The target was the transcription regulator PadR N-terminal domain-containing protein.

Target sequence: MPSQTNPDDRVTLLQGTLDLLILKTLVLGACHGQGIARSILRQSEEAFFVDHGSLYLALQRLEDKKWISAKWGVSENNRKARFYSLTAKGRQQLAEKTNEWQRLTRAMGLILNGGPGTEEV

Starting binder: GPSRVERILAQFRERLGEEFEDYRDEARAFIERVLRVADREGIDLDEFVAGIDVDDLLFALSWDEDDDEDLAAFLRALASR

Structure prediction before any mutation:
């Protein structure tokens, strides 16, 4: 039986998509880096594996933009961790980018799912 | 002069202030592991210590289910940044 995830089944993240997923994860509350990666993997049904380096660089970028803030805390496994929180500016950016993504996916769906000769048996 | 471990540990102390004292032993053990993994990967340790940002290491410190391959990949990503 196949394992829960094969590398060949992973979906390549489009540029900028990781930032949106991080912001969305933080709507639920403050979270440390490993928790964010786990949440993205779980919610995407293991389609989006986010490595440590890519996640860290994205978090630095979002913090530089002041869309997230960070402070020290203790993780569920009693490890010192930097917890990230969504700022008011980040919430605004999440809303705007979510709307843009929804328009994109709707437009893509109209083209990809329509048209002549769609044969599903 | 101070060892590589002590040089990085001093940066942790400077960055964390009084909070560092609660985590000193954990930080030291983590730094020792980081240097061993970097050495295994062929990373020049003097360049690594000179160029490392302690915030980079603090991010990795929070990763509780790490294996050495995950840490090695992270360190290579930092080196190529």
């Amino acid at each position: 039986m196949p394992s829960q995830t094969n590398p060949d089944d992973r979906v390549t993240l489009l540029q900028g998509t990781l930032d949106l997923l991080i912001l969305k994860t933080l709507v639920l509350g403050a979270c440390h880096g490993q928790g964010i990666a786990r949440s993205i993997l779980r919610q995407s049904e293991e389609a989006f594996f986010v490595d440590h380096g890519s996640l860290y660089l994205a978090l630095q970028r979002l913090e530089d933009k002041k869309w997230i803030s960070a402070k020290w805390g203790v993780s569920e496994n009693n490890r010192k961790a930097r917890f990230y929180s969504l700022t008011a500016k980040g919430r605004q950016q999440l809303a705007e980018k979510t709307n843009e993504w929804q328009r994109l996916t709707r437009a893509m769906g109209l083209i990809l799912n329509g048209g002549p000769g769609t044969e599903e048996v | 002069g101070p060892s590589r471990v002590e040089r990085i540990l001093a940066q942790f102390r400077e960055r964390l202030g009084e909070e560092f004292e609660d985590y000193r032993d954990e930080a030291r053990a983590f730094i020792e592991r980081v240097l061993r993994v970097a050495d295994r990967e062929g990373i020049d340790l003097d360049e690594f210590v000179a160029g490392i940002d302690v915030d980079d290491l603090l991010f990795a410190l929070s990763w509780d289910e790490d294996d050495d391959e995950d840490l090695a990949a992270f360190l290579r990503a930092l080196a190529s940044r």

Every complex described here was modeled, so the structures and binding outcomes are predictions, not measurements.

The first mutant made three replacements in the starting binder, L16P, F59D and L61K, and its predicted binding was weaker. The binder's F59 had rested against the target's G33, L55, Y56 and L59. Aspartate left that largely nonpolar patch for the target's W72 and R82, while positions 16 and 61 had little contact before or after. Losing the ring was a plausible cause, although proline could also have strained the first helix. The starting design remained the baseline.

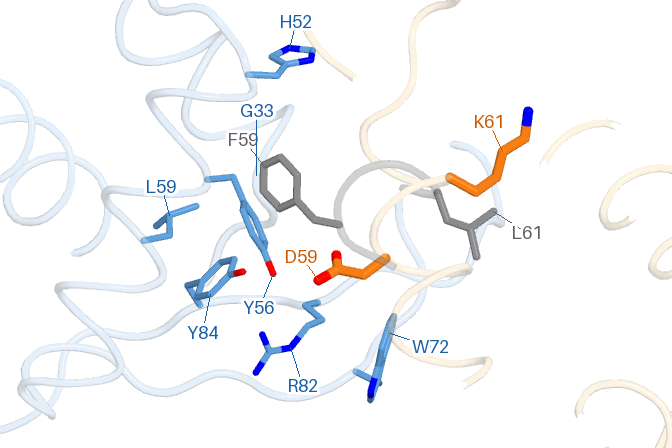
F59D and L61K are shown with target residues including Y56, L59, W72 and R82, with old side chains gray, new ones orange and target residues blue. Each close-up shows one of several predicted models, with close polar atoms joined by dashes; some don't hold up in repeat predictions, and the text doesn't count them.

A60F, a single replacement in the fourth helix, was expected to enhance affinity. Alanine had made no lasting contact, whereas phenylalanine reached the target's H52, probably covering a ring that a methyl group was too short to meet. This mutant became the baseline.

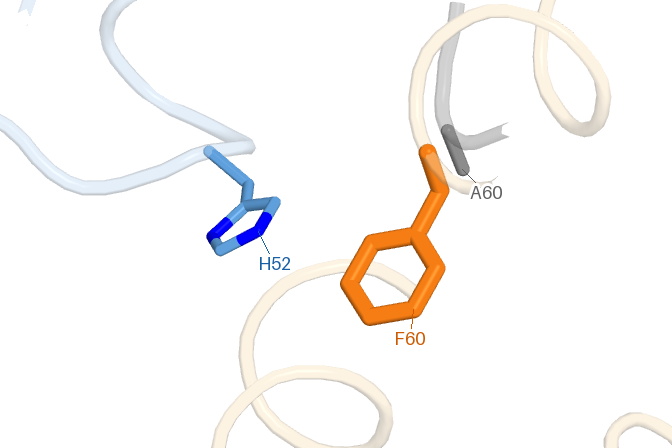
A60F is shown beside the target's H52.

Next came L16F, which underperformed in silico and was dropped. In the baseline, the binder's L16 lay against the target's K80, but phenylalanine found no steady partner. The binder's D64 also lost its salt bridge to the target's R79, suggesting that the effect spread beyond the first helix.

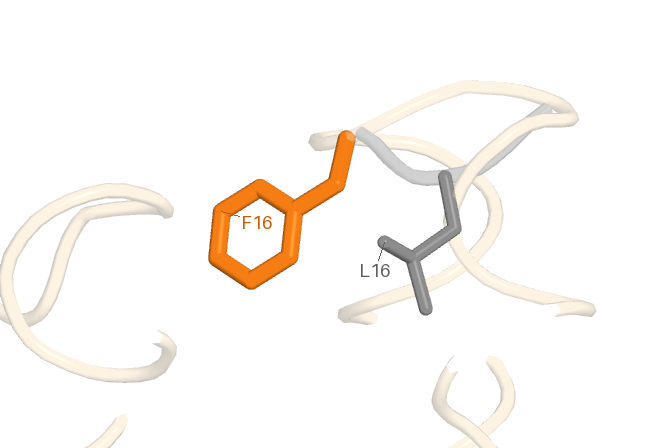
L16F is shown with the old binder laid onto the new pose and no target residue near enough to draw.

Pairing D66S with F74W was predicted to diminish binding sharply, so neither was kept. The binder's D66 had only grazed the target's H52, while F74 sat against the target's H52, G53 and Y56. The mutant could not be placed reliably on the target. Tryptophan may have been too bulky for that site, but the two effects could not be separated.

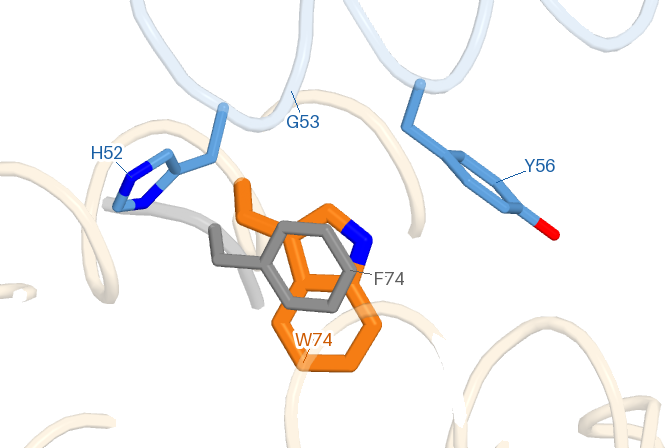
F74W is shown with the target's H52, G53 and Y56.

With W63F, predicted binding was essentially unchanged, and the baseline stood. This loop tryptophan had touched the target's G33, Q34, A37, H52 and L55. Phenylalanine gave up A37 and L55 but kept the rest, and the binder's D64 gained a hydrogen bond to the target's Q34. The smaller ring apparently sufficed.

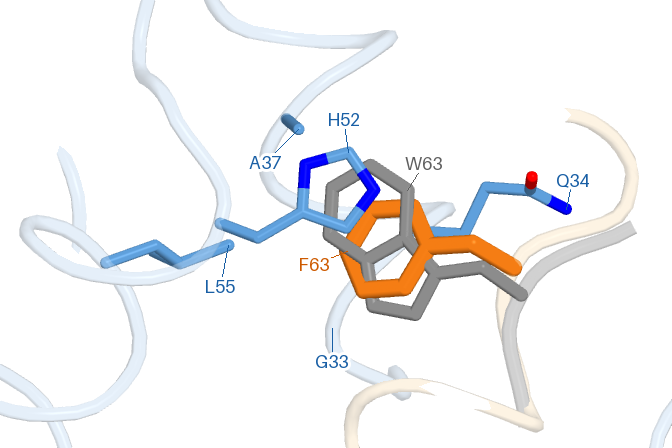
W63F is shown among the target's G33, Q34, A37, H52 and L55.

F74L was expected to reduce affinity greatly and was discarded. With the fifth helix's ring gone from the target's H52, G53 and Y56, no dependable binding arrangement emerged. Leucine is also hydrophobic, so this surface seemed to need the flat shape of phenylalanine as well.

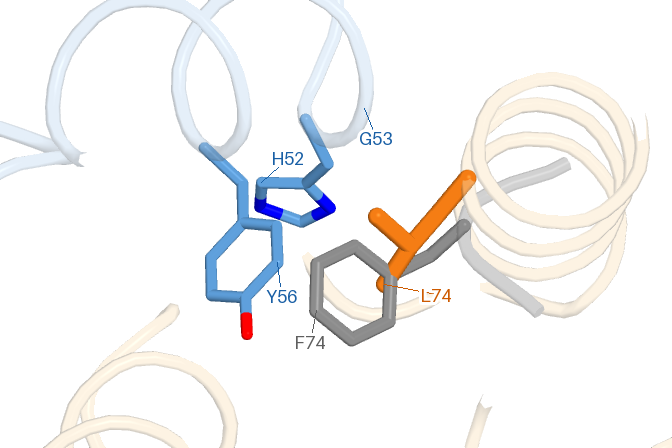
F74L is shown against the target's H52, G53 and Y56.

A mutant combining S62Y, W63Q and F74M underperformed badly in silico and was set aside. It put a large ring where the binder's S62 had met the target's A81, and removed two aromatic side chains that touched the target's H52. Its position on the target was uncertain, and no single replacement could be blamed.

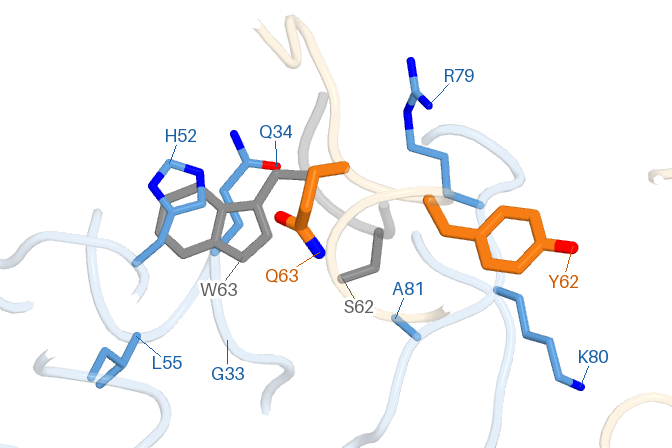
W63Q and S62Y, laid onto the earlier design's pose, are shown with target residues including Q34, H52, K80 and A81.

L16F, D56G and W63F together were predicted to boost binding, and all three entered the baseline. The binder's F16 kept leucine's contact with the target's K80, and F63 lay against the target's G33, Q34 and H52. The binder's D56 had touched and hydrogen-bonded to the target's Y56. Glycine bonded to that tyrosine through its backbone, while the binder's D53 gained both packing and a hydrogen bond there. Since L16F alone had been unfavorable and W63F neutral, glycine may have helped by making room, but it was never tested alone.

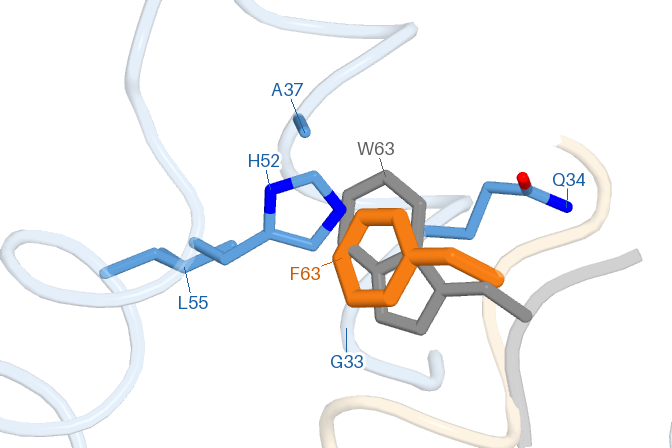
W63F is shown with the target's G33, Q34, A37, H52 and L55.

Predicted binding was far weaker with F59L, and the baseline kept its phenylalanine. That ring had spanned the target's G33, H52, L55, Y56 and L59, and the mutant yielded no trustworthy complex. Leucine probably could not fill so broad a hollow, which fitted the earlier loss with aspartate.

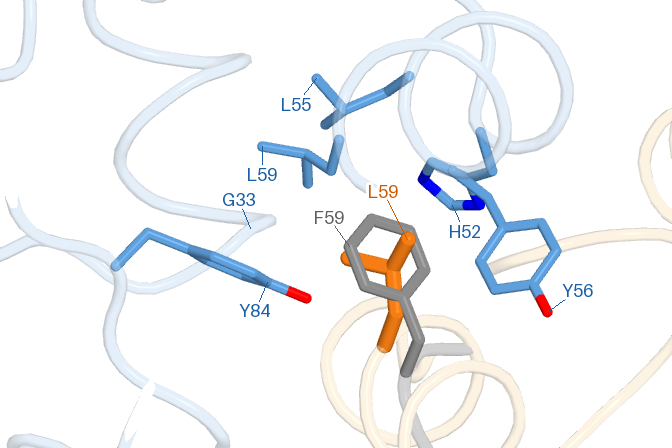
F59L is shown amid target residues including G33, L55, Y56 and L59.

G56V underperformed by a wide margin in silico and was not retained. Valine rested on the target's Y56, but glycine's backbone hydrogen bond disappeared, as did the contacts between the binder's D53 and that tyrosine. The binder's F74 also parted from the target's H52. A branched side chain seemingly crowded this spot without offering the hydrogen bond that the original aspartate had.

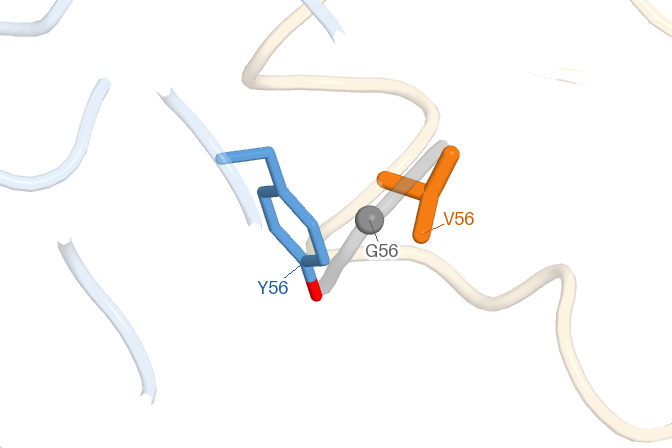
G56V is shown next to the target's Y56.

The combination of D55Y, L61Y and S62W was expected to reduce affinity severely, leaving the baseline unchanged. The binder's D55 and S62 had only brushed the target, and L61 had made a backbone hydrogen bond to the target's R79. No reliable placement was found for the mutant, perhaps because three added rings kept the fourth helix from settling in.

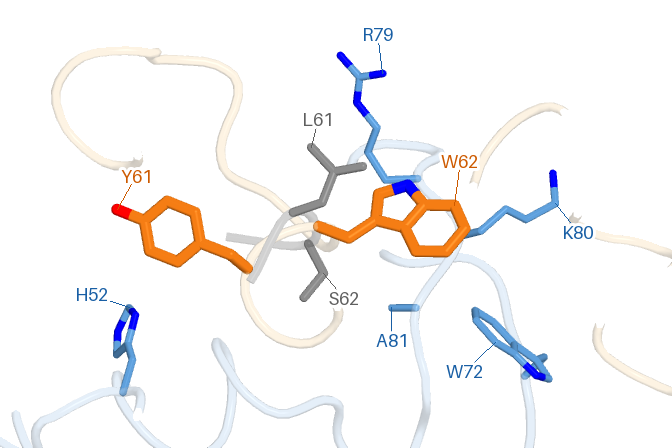
L61Y and S62W are shown with the target's H52, W72, R79, K80 and A81.

The mutant carrying L58Q and E65D outperformed the baseline in silico and took its place. Glutamine preserved leucine's contact with the target's W72, and also touched the target's K80 and hydrogen-bonded to its backbone. In the binder's loop, E65 had scarcely reached the target's Q34, whereas D65 formed a salt bridge with the target's R38. Either new polar interaction, or both, could have accounted for the gain.

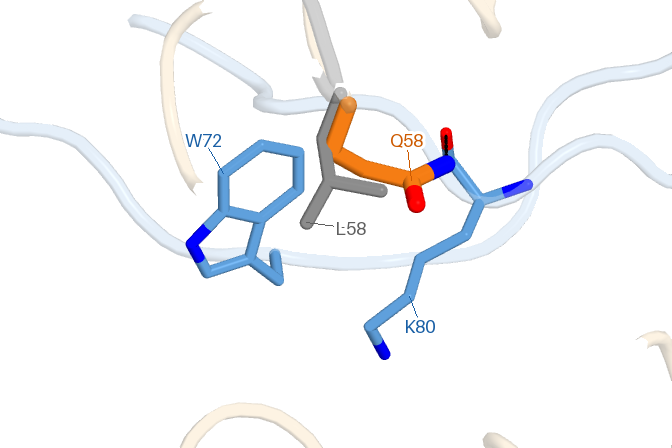
L58Q is shown with the target's W72 and K80.

F63W, which restored the original loop residue, was predicted to diminish binding greatly and was rejected. Phenylalanine had sat against the target's G33, Q34 and H52, but with tryptophan no convincing complex formed. The two rings had been interchangeable earlier, and the contacts did not explain the difference. The intervening replacements may have left less room.

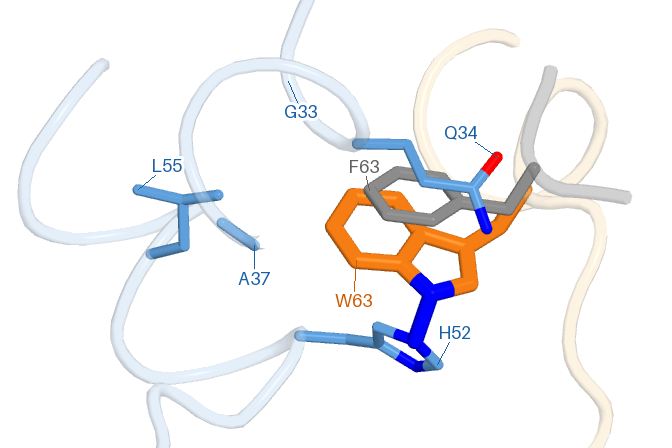
F63W is shown among the target's G33, Q34, A37, H52 and L55.

With F16L, E19D and D64E, predicted binding was much weaker, so the baseline held. Leucine kept the target's K80 but lost its W72, and the binder's Q58 lost its hydrogen bond to the K80 backbone. Both acids retained their salt bridges, D19 to the target's K80 and E64 to its R38, although E64 lacked aspartate's side-chain hydrogen bond to the target's Q34. Small geometric losses may have added up despite the conserved charges.

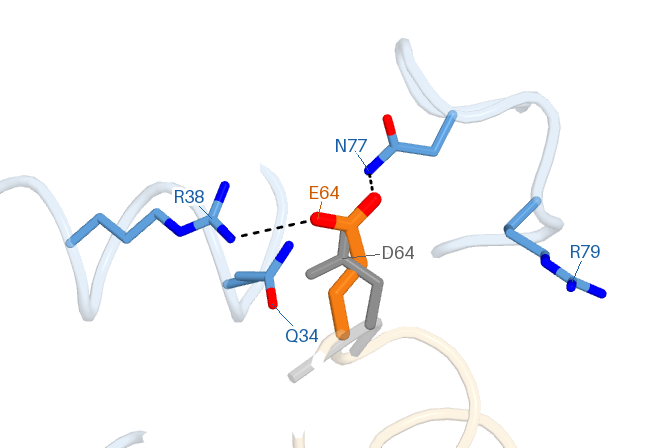
D64E is shown with the target's Q34, R38, N77 and R79.

D55W was expected to reduce affinity substantially and was not carried forward. Aspartate had touched only the target's W72, while tryptophan also reached its Y56, Q60 and R82. However, the binder shifted, and its F16 came away from the target's W72 and K80. The large ring appeared to gain its contacts at the expense of the overall fit.

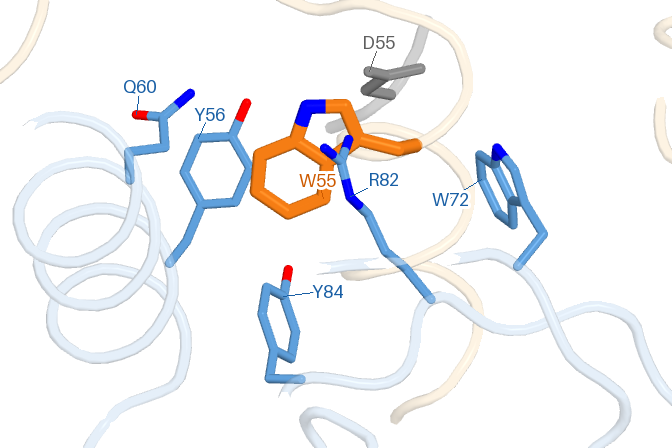
D55W is shown with the target's Y56, Q60, W72, R82 and Y84.

F59D with D65F underperformed heavily in silico and was dropped. The replacements removed the ring that lay on the target's G33, L55, Y56 and L59, along with an acid paired with the target's R38. The mutant had no well-defined position on the target. Either loss could have mattered, though F59L had already suggested how much depended on that ring.

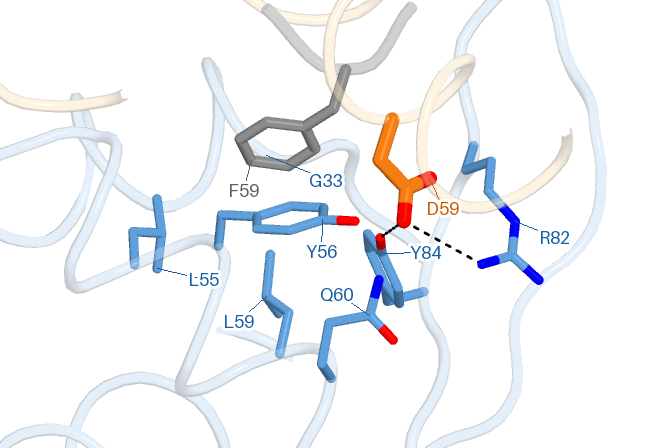
F59D is shown with target residues including G33, L55, Y56 and L59.

The best design overall was therefore the baseline carrying L16F, D56G, L58Q, A60F, W63F and E65D, and its predicted binding was far stronger than that of the starting binder.

Final binder: GPSRVERILAQFRERFGEEFEDYRDEARAFIERVLRVADREGIDLDEFVAGIDVDGLQFFLSFDDDDDEDLAAFLRALASR

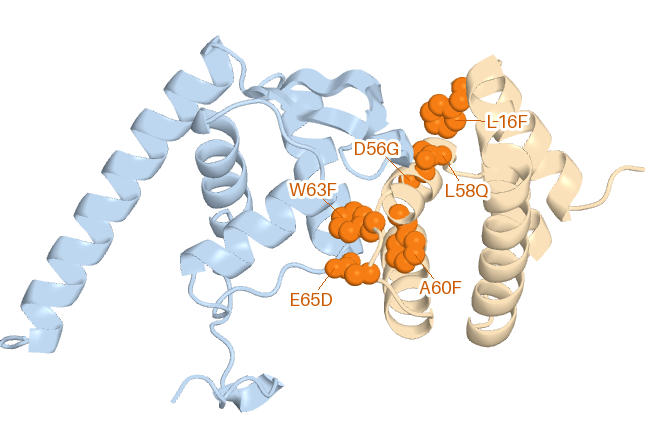
The whole final complex is shown with the target pale blue, the binder pale orange and the side chains that differ from the start as orange spheres.

For this target, the predictions favored a cluster of binder phenylalanines: F59 on the target's G33, L55, Y56 and L59, with F60, F63 and F74 around the target's H52. They also favored, in combination with other replacements, a glycine at binder position 56, where its backbone and the binder's D53 could both hydrogen-bond to the target's Y56.

Around that core, the favored binder placed F16 and Q58 against the target's W72 and K80, and met the target's positive charges with acids: D64 and D65 at R38, E19 at K80, and E26 at R79. The predictions argued against giving up phenylalanine at binder positions 59 or 74, against valine at 56 or tryptophan at 55, and against tryptophan at 63 once the other replacements were in place. Large rings at 61 and 62 and a longer acid at 64 also looked unfavorable, though they were tested only in combinations.